An arginine on one of the target's helices offers a binder both a charged tip for hydrogen bonds and a long stem to lean against. It belongs to an ACT domain-containing protein from Telmatospirillum, at a site where helix, loop and strand meet. The binder is an antibody Fv. All structures and outcomes here reflect how a prediction model sees the interface, and none is an experimental measurement.

Target sequence: MNAALPPTLTTHLVSVVADADPGLLARLSGVLARLEILPLQIYSRLHQDAERRGGQADDNSAHLEIDLYLSAASAGNKDRLVALLRAMVGVESVATSA

Starting antibody: VH: QVQLVQSGAEVKKPGSSVKVSCKASGGSISRDIISWVRQAPGQGLEWMGWILLLFSFTNYAQKFQGRVIITADESSNTAYMELNSLKSEDTAVYYCAKDLNLRDSSGIYHNPRALDIWGQGTMVTVSS VL: DIVLTQTPLSLPVSLGDQASISCRSSQSLVGALGNTYLHWYLQKPGQSPKLLIYKASNRASGVPDRFSGSGSGTDFTLKISRVEAEDLGVYFCSQGYKNYRPTFGAGTKLELK

Folding the sequences together gives this model.
């Protein structure tokens, strides 16, 4: 359950899809620290592949989805954050809101 | 359109080092990943490592770990690759290449590690 | 590391022929969102490699529609519907699976009979 965001603040969402790698959240926190970004909220969810490939035995059936909610004050760092996340081993995609 | 221009050919002795530059024009590459790929005469392509110019964040192929140093100067829009302890088998053309920046119609960045823009290559000859 | 095996290593053709080049990966290149991280390059004689196809089937900017890529999982094919002289050179497949270490196939030389 996500906490409601303050209605008077513009927020920016950065979403990451990545491997279910135990160390990924630690590496992501390191990127935030390097950029001196303190997100308003961080949500991390482990997903199982909902559509298995014919009863497949592929070890890649799970992935991690991470949502970062950033204040408007962090907007100048958003492009740098995206660049660092896109360079991170195990990260498949990065999505941003307006 | 970004263009990558590399430094000129070099002839080196075994045991020495070489540093190849890769300067971008036509746009900033500060938030881009630049890969270094080499090709020995008559052979295929071999990835050596990459750098994100922002904060000089690097990743090296295991084969080159300890011998390769990839750096960047963000203010001059230039990446560098230095290869140390050269051997005759390091004779190759060295390329820099920029990752494709792909954003789909839904606004999602996909990072496929496809190399869309390549420098002209730098021949490094190591002769004893 | 992910191994890419290309066949054939040499493909003699006549101009106007259809050509087909195969790339096989040692593991699946399909990500969590269904994207496939397999790419094709052409290196013409004396030139740098150029991106032709990314994500298995998407033509890069300026690539003629006679080039098509297909495949998913571990088996991939590049087809050229009518070979022209400018298509001669060496074709490489490569993978960029989830920002792990990229690798290249050994190449397929497309040459005149």
């Amino acid at each position: 359950m996500n906490a409601a965001l303050p209605p008077t603040l513009t927020t920016h969402l950065v979403s990451v899809v990545a491997d279910a790698d135990p160390g990924l959240l630690a590496r992501l926190s390191g990127v935030l620290a390097r950029l001196e970004i303190l997100p308003l909220q961080i949500y991390s969810r482990l997903h199982q592949d909902a559509e298995r490939r014919g009863g497949q035995a592929d070890d890649n059936s799970a992935h991690l989805e991470i949502d970062l909610y950033l204040s408007a004050a962090s907007a100048g760092n958003k492009d740098r954050l995206v660049a660092l996340l896109r360079a991170m081993v195990g990260v498949e995609s990065v999505a941003t809101s307006a | 359109q970004v263009q990558l221009v590399q430094s000129g050919a070099e002839v080196k002795k075994p045991g020495s080092s070489v540093k190849v530059s890769c300067k971008a024009s036509g746009g900033s590459i500060s938030r881009d990943i630049i890969s270094w790929v080499r090709q020995a005469p008559g052979q295929g392509l071999e990835w050596m490592g990459w750098i994100l110019l922002l904060f000089s964040f690097t990743n090296y192929a295991q084969k080159f770990q300890g011998r390769v140093i990839i750096t960047a100067d963000e203010s001059s829009n230039t990446a560098y690759m230095e290869l140390n302890s050269l051997k005759s088998e390091d004779t190759a053309v060295y390329y820099c290449a920029k990752d494709l920046n792909l954003r789909d119609s839904s606004g999602i960045y996909h990072n496929p590690r496809a190399l869309d823009i390549w420098g002209q290559g730098t021949m490094v000859t190591v002769s004893s | 590391d992910i191994v890419l095996t290309q066949t054939p290593l040499s493909l003699p053709v006549s101009l106007g022929d259809q050509a087909s080049i195969s790339c096989r990966s040692s593991q699946s290149l399909v990500g969590a969102l269904g994207n496939t991280y397999l790419h094709w390059y052409l290196q013409k004689p004396g030139q740098s490699p150029k991106l032709l196809i990314y994500k298995a089937s998407n033509r890069a900017s300026g690539v003629p529609d006679r080039f098509s890529g297909s495949g998913s999982g571990t088996d991939f094919t590049l087809k050229i519907s009518r070979v022209e002289a400018e298509d001669l050179g060496v074709y490489f497949c490569s993978q960029g699976y989830k920002n792990y270490r990229p690798t290249f196939g050994a190449g397929t030389k497309l040459e005149l009979k």

The prefixes H: and L: mark the heavy and light chains, each numbered sequentially, and unprefixed residues belong to the target. At the start, CDR-H1 and CDR-H2 cover the helical surface around Ala83, Leu84 and Ala87. CDR-H3 meets that arginine, Arg86, and the strand at Val94, while the light chain faces Asp19 and Glu92. Each trial modifies the best design so far, called the parent sequence.

## Trial 1

With H:I33M, H:L54Y, L:S28D and L:N99D, predicted binding is much weaker. The model cannot place the antibody reliably, so the new contacts are unknown. In the parent sequence, L:Asn99 of CDR-L3 hydrogen-bonds to the backbone of Arg86, Met88 and Val91. Aspartate lacks the amide's hydrogen-bond donor, a plausible cost, although the other substitutions may contribute.

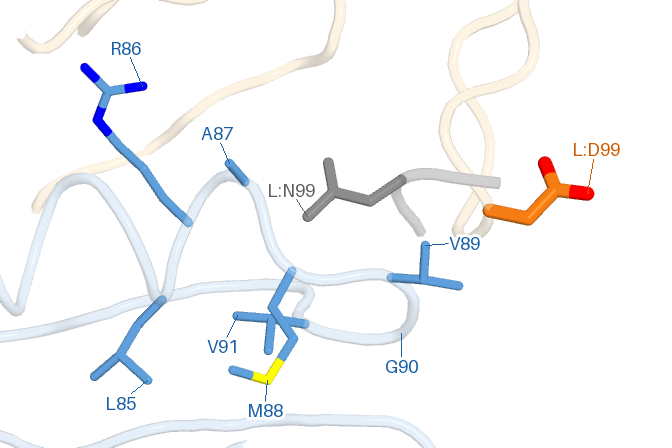
L:N99D beside target residues Leu85 to Val91, with the old side chain gray, the new one orange and the target blue. Each close-up shows one of several predicted models, with close polar atoms joined by dashes; the text goes by what most predictions agree on, which may be fewer bonds.

## Trial 2

L:A32Y is predicted to strengthen binding. In CDR-L1, alanine touches His63 and bonds to Glu92 through its backbone. Tyrosine keeps these contacts, extends over Val17, Ala18 and Asp19, and hydrogen-bonds to Asp19. A broad ring with a polar tip seems to suit this mixed surface, and the substitution is carried forward.

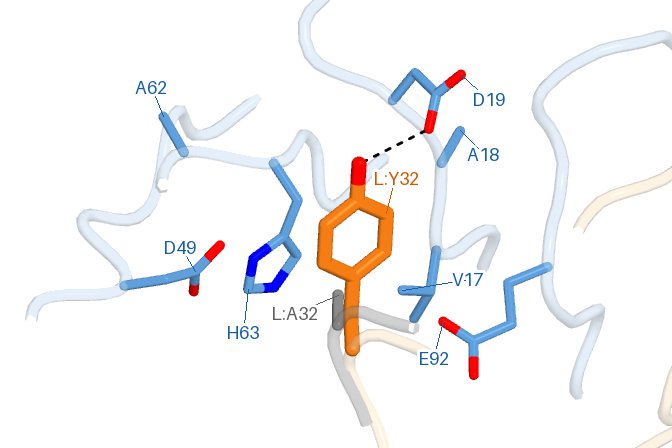
L:A32Y with Val17, Ala18, Asp19, His63 and Glu92.

## Trial 3

Together, H:L54Y, L:S28Q and L:N99Y are predicted to be strongly deleterious. Again no trustworthy arrangement emerges. Tyrosine may be too bulky to replace L:Asn99 against the target backbone, or H:Leu54 against Arg80 and Leu84. Both positions also change in trial 1, so their effects cannot be separated.

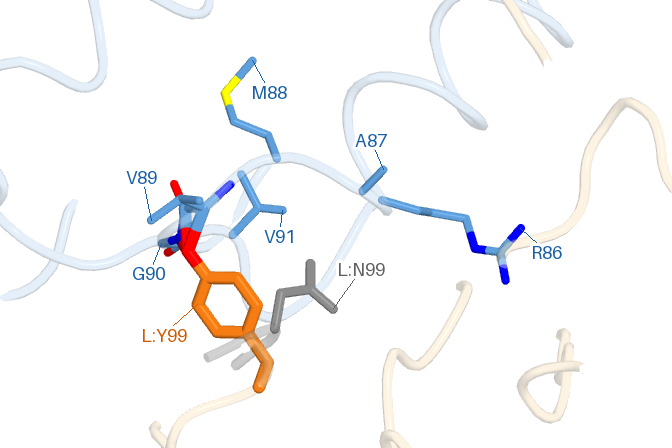
L:N99Y beside target residues Arg86 to Val91.

## Trial 4

Predicted binding is reduced by L:Y32S. Serine retains His63 and the backbone bond to Glu92, and adds hydrogen bonds to Glu92 and Arg52. It gives up Val17, Ala18 and Asp19, however, and the new bonds apparently do not make up for that loss. Tyrosine stays.

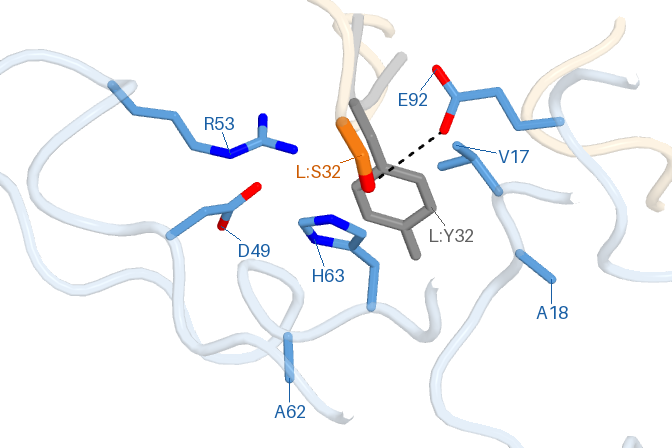
L:Y32S with Val17, Ala18, His63 and Glu92.

## Trial 5

The combination H:I33V, H:F55D, H:Y109D and L:S28W leaves predicted binding essentially unchanged. H:Asp55 forms salt bridges with Arg34 and Arg80 but loses phenylalanine's contact with Leu35. H:Asp109 pairs with Arg86 and keeps the backbone bond to Val94, while giving up Val82. L:Trp28 reaches Arg53, and the shorter H:Val33 only grazes Ala87. Gains in charge pairing may offset lost packing, and the parent sequence stands.

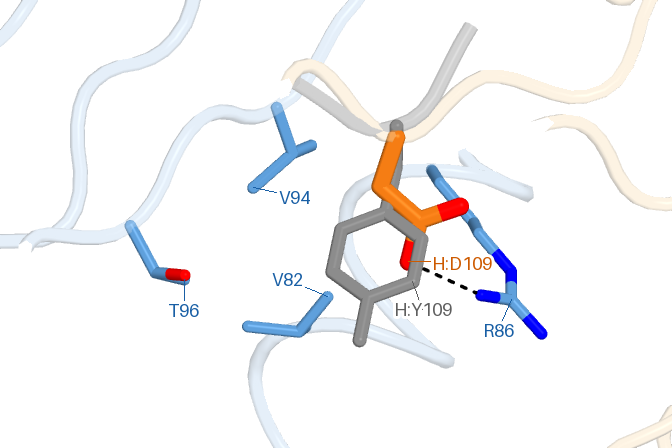
H:Y109D with Val82, Arg86, Val94 and Thr96.

## Trial 6

H:F55L, H:Y109F, L:G31I and L:Y37F give a design far inferior by the score. H:Phe109 preserves the tyrosine's contacts, but H:Leu55 keeps only Arg34, leaving Leu35 and Leu84. Removing the hydroxyl of L:Tyr37 ends its hydrogen bond and packing with Glu92, which L:Ile31 now touches. L:Tyr32 also loses Ala18 and Asp19. The cost may therefore be spread across both chains.

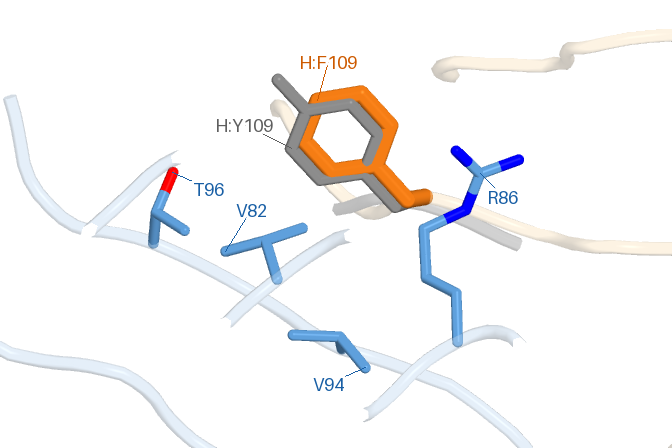
H:Y109F with Val82, Arg86, Val94 and Thr96.

## Trial 7

H:G107R is predicted to be neutral. The backbone bond from this CDR-H3 position to Thr96 persists, and arginine lies along Thr96, Ser97 and Ala98. Elsewhere some contacts form, while H:Leu52 loses Ala83 and Ala87. Covering the end of the target chain brings no net gain, and glycine remains.

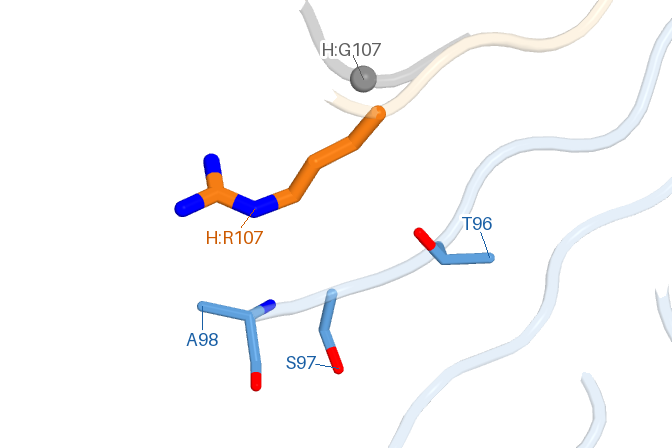
H:G107R with Thr96, Ser97 and Ala98.

## Trial 8

With H:R31Y, H:I108T and L:T36S, predicted binding is improved. In CDR-H1, H:Arg31 touches Asp79 and Ala83 but brings its positive charge close to Arg80. Uncharged tyrosine rests against all of them. H:Thr108 keeps isoleucine's contact with Ala95, and L:36 has no persistent target contact in either form. Relief of repulsion is the likeliest explanation, though it is not tested alone. All three substitutions enter the parent sequence.

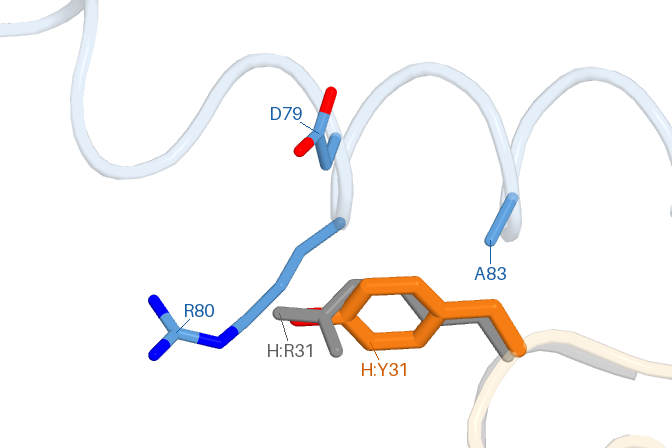
H:R31Y with Asp79, Arg80 and Ala83.

## Trial 9

H:L54F is predicted to weaken binding. In CDR-H2, leucine contacts Arg80 and Leu84, whereas phenylalanine touches only Arg80. H:Leu52 also loses Ala87, and H:Arg113 loses its bond to the Arg86 backbone. A flat ring seems to fit this helix less well than a branched aliphatic side chain.

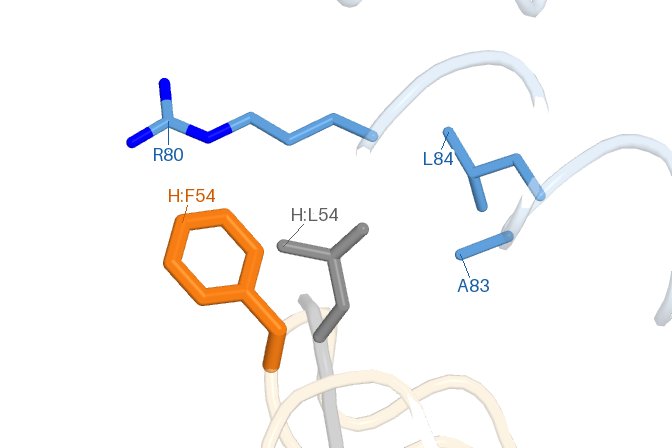
H:L54F with Arg80, Ala83 and Leu84.

## Trial 10

Predicted binding is weaker after H:L102Y, H:R113K and L:K98S. Serine loses all that L:Lys98 provides: a salt bridge to Asp19, a backbone bond to Gly90 and packing against Glu92. H:Lys113 no longer bonds to the Arg86 backbone, and H:Tyr102 finds no lasting partner. Arg86 trades several CDR-H3 contacts for ones with H:Tyr31 and H:Asp32. Either the lost charge pair or this rearrangement could be responsible.

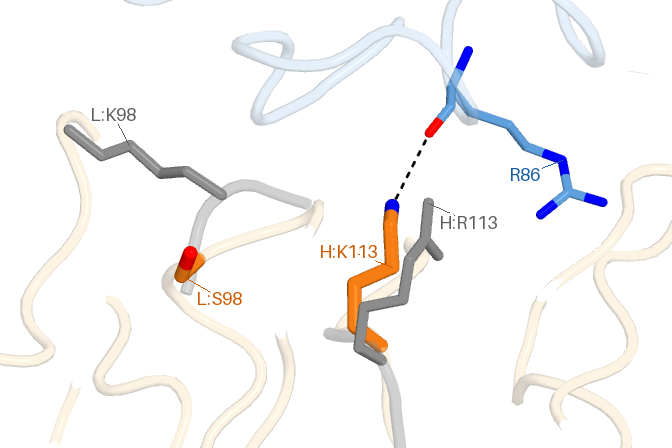
L:K98S and H:R113K with Arg86, the old binder superimposed on the new pose.

## Trial 11

L:G31P, L:Y32I and L:Y37Q sharply reduce predicted binding. L:Ile32 retains much of tyrosine's packing but loses Asp19. L:Gln37 does not hold Glu92 as L:Tyr37 does, and L:Pro31 only brushes Arg52 and Glu92. As in trial 6, a large drop accompanies the loss of both tyrosine hydrogen bonds to these acids, which suggests that they matter.

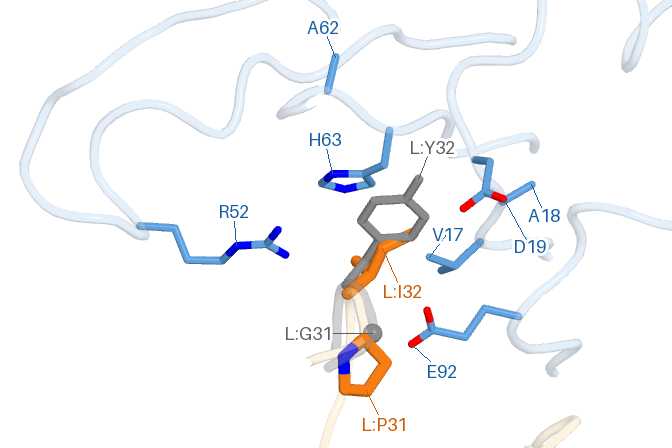
L:Y32I and L:G31P with Val17, Asp19, Arg52, His63 and Glu92.

## Trial 12

The H:L54Q variant is inferior by the score. Glutamine keeps Arg80, which H:Phe55 now also touches, but loses Leu84. Since nonpolar phenylalanine has the same shortcoming, leucine's advantage probably involves shape as well as hydrophobicity.

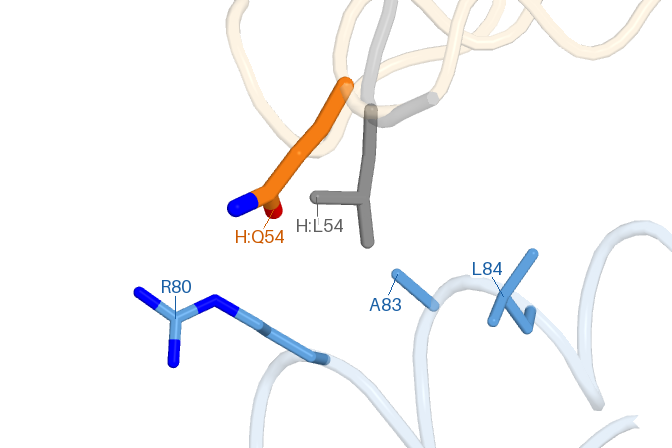
H:L54Q with Arg80, Ala83 and Leu84.

## Trial 13

H:T108V makes no real difference to predicted binding. Valine and threonine have similar shapes, and both rest against Ala95. The hydroxyl appears dispensable here, and the parent sequence keeps threonine.

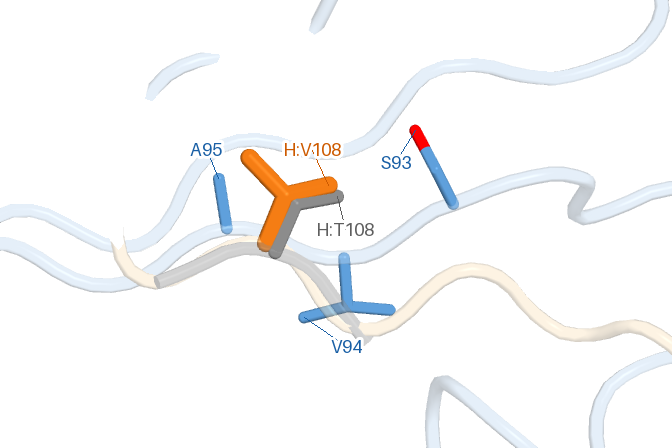
H:T108V with Ser93, Val94 and Ala95.

## Trial 14

H:W50I, H:T108L, L:K98R and L:N99W are together predicted to weaken binding greatly. L:Trp99 touches Val89 but makes none of asparagine's bonds to the target backbone. L:Arg98 keeps the positive charge yet loses the Asp19 salt bridge and the Gly90 bond. H:Ile50 no longer reaches Ala87, while H:Leu108 adds Ser93. The lost CDR-L3 bonds are a likely cause, though not an isolated one.

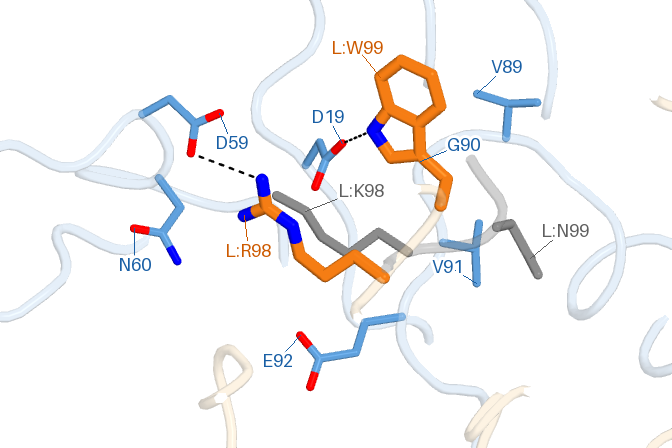
L:N99W and L:K98R with Asp19, Val89, Gly90, Val91 and Glu92.

## Trial 15

L:Y32L is predicted to be deleterious. Leucine preserves the contacts with Val17, Ala18, His63 and Glu92, losing only the packing and hydrogen bond with Asp19. This single substitution gives the clearest hint that reaching Asp19 accounts for part of tyrosine's benefit.

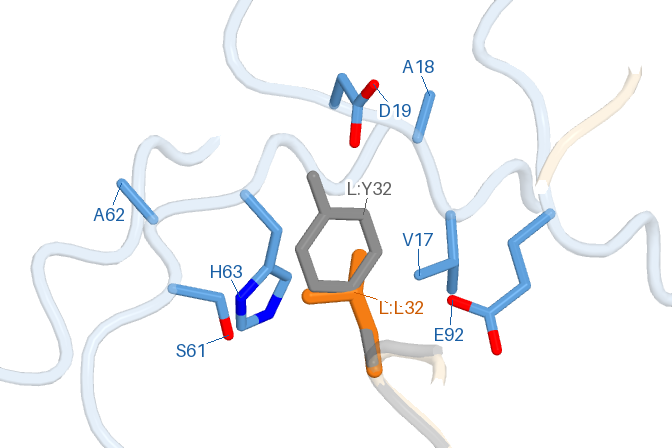
L:Y32L with Val17, Ala18, Asp19, His63 and Glu92.

## Trial 16

With H:N111L, L:Y37E and L:N99S, predicted binding is reduced. H:Leu111 exchanges asparagine's hydrogen bonds to Arg86 and Val91 for more packing, while retaining the backbone bond to Glu92. L:Glu37 puts a negative charge beside Glu92, where tyrosine supplies a hydrogen bond. L:Ser99 bonds only to Val91, and L:Lys98 loses Gly90. Repulsion and a thinner hydrogen-bond network may both contribute.

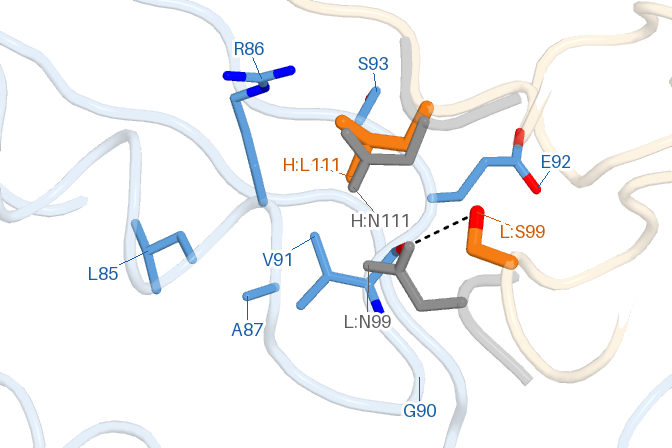
H:N111L and L:N99S with Arg86, Gly90, Val91, Glu92 and Ser93.

## Trial 17

The set H:F57I, H:N111V, L:Y32S and L:Y100K is predicted to be beneficial, and becomes the parent sequence. L:Lys100 replaces tyrosine's hydrogen bond to Asp19 with a salt bridge. L:Ser32 gives up Val17, Ala18 and Asp19 but adds a bond to Glu92. H:Val111 loses asparagine's side-chain bonds while staying against Arg86 and Glu92, and H:Ile57 leaves Ala87, making only slight contact with Arg34 and Leu84.

L:Y32S alone weakens predicted binding in trial 4, so its setting seems to matter. Perhaps the new lysine makes a tyrosine at Asp19 unnecessary. Yet H:Leu54 also loses Leu84 and the bonds to Thr96 disappear, so the contacts do not fully explain the gain.

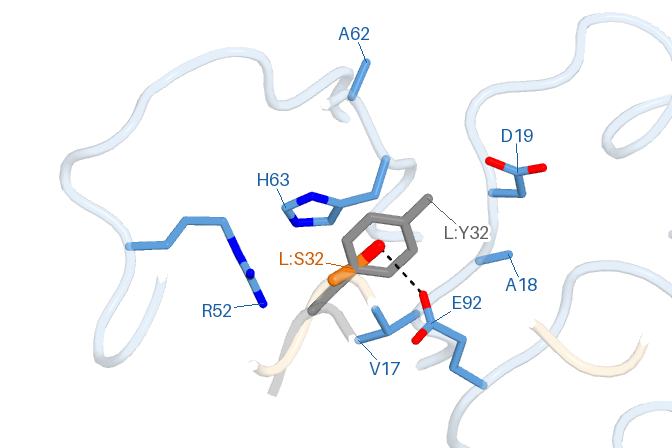
L:Y32S with Val17, Ala18, Asp19, His63 and Glu92.

## The resulting interface

The design from trial 17 is the best overall, with a confidently modelled interface and much stronger predicted binding than the start. It carries H:R31Y, H:F57I, H:I108T, H:N111V, L:A32S, L:T36S and L:Y100K.

Final antibody: VH: QVQLVQSGAEVKKPGSSVKVSCKASGGSISYDIISWVRQAPGQGLEWMGWILLLFSITNYAQKFQGRVIITADESSNTAYMELNSLKSEDTAVYYCAKDLNLRDSSGTYHVPRALDIWGQGTMVTVSS VL: DIVLTQTPLSLPVSLGDQASISCRSSQSLVGSLGNSYLHWYLQKPGQSPKLLIYKASNRASGVPDRFSGSGSGTDFTLKISRVEAEDLGVYFCSQGYKNKRPTFGAGTKLELK

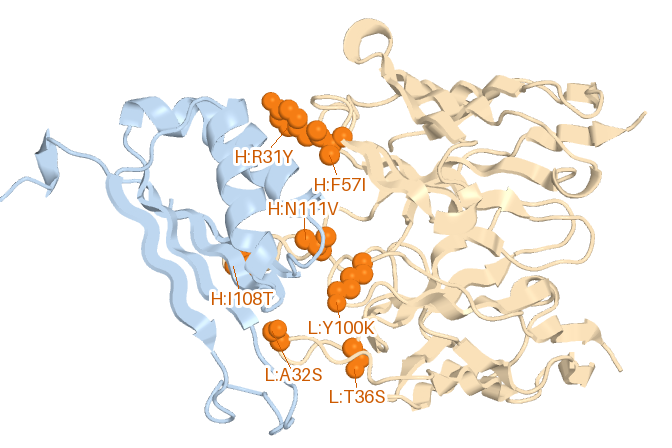
The whole final complex, with the target pale blue, the binder pale orange and side chains that differ from the start as orange spheres.

On the helical surface, the predictions favor an uncharged ring at H:31 beside Arg80, and nonpolar cover for Ala83, Leu84 and Ala87 from H:Ile33, H:Trp50, H:Leu52 and H:Phe55. At H:54 they prefer leucine to phenylalanine or glutamine. CDR-H3 holds Arg86 through H:Asn101, H:Tyr109 and H:Val111, and bonds backbone to backbone with Glu92 and Val94. Threonine or valine serves at H:108.

At the acidic patch, the predictions favor hydrogen-bond donors and positive charge: L:Tyr37 for Glu92, and L:Lys98 and L:Lys100 for Asp19. At L:32, tyrosine leads among single substitutions, while serine appears in the best combination. L:Asn99 supplies a compact amide for the target backbone between Arg86 and Val91.

The predictions argue against like charges beside Arg80 or Glu92, and against a purely aliphatic side chain at L:32. Every design replacing L:Tyr37, L:Lys98 or L:Asn99 has weaker predicted binding, so these are best preserved, although each is tested only alongside other substitutions.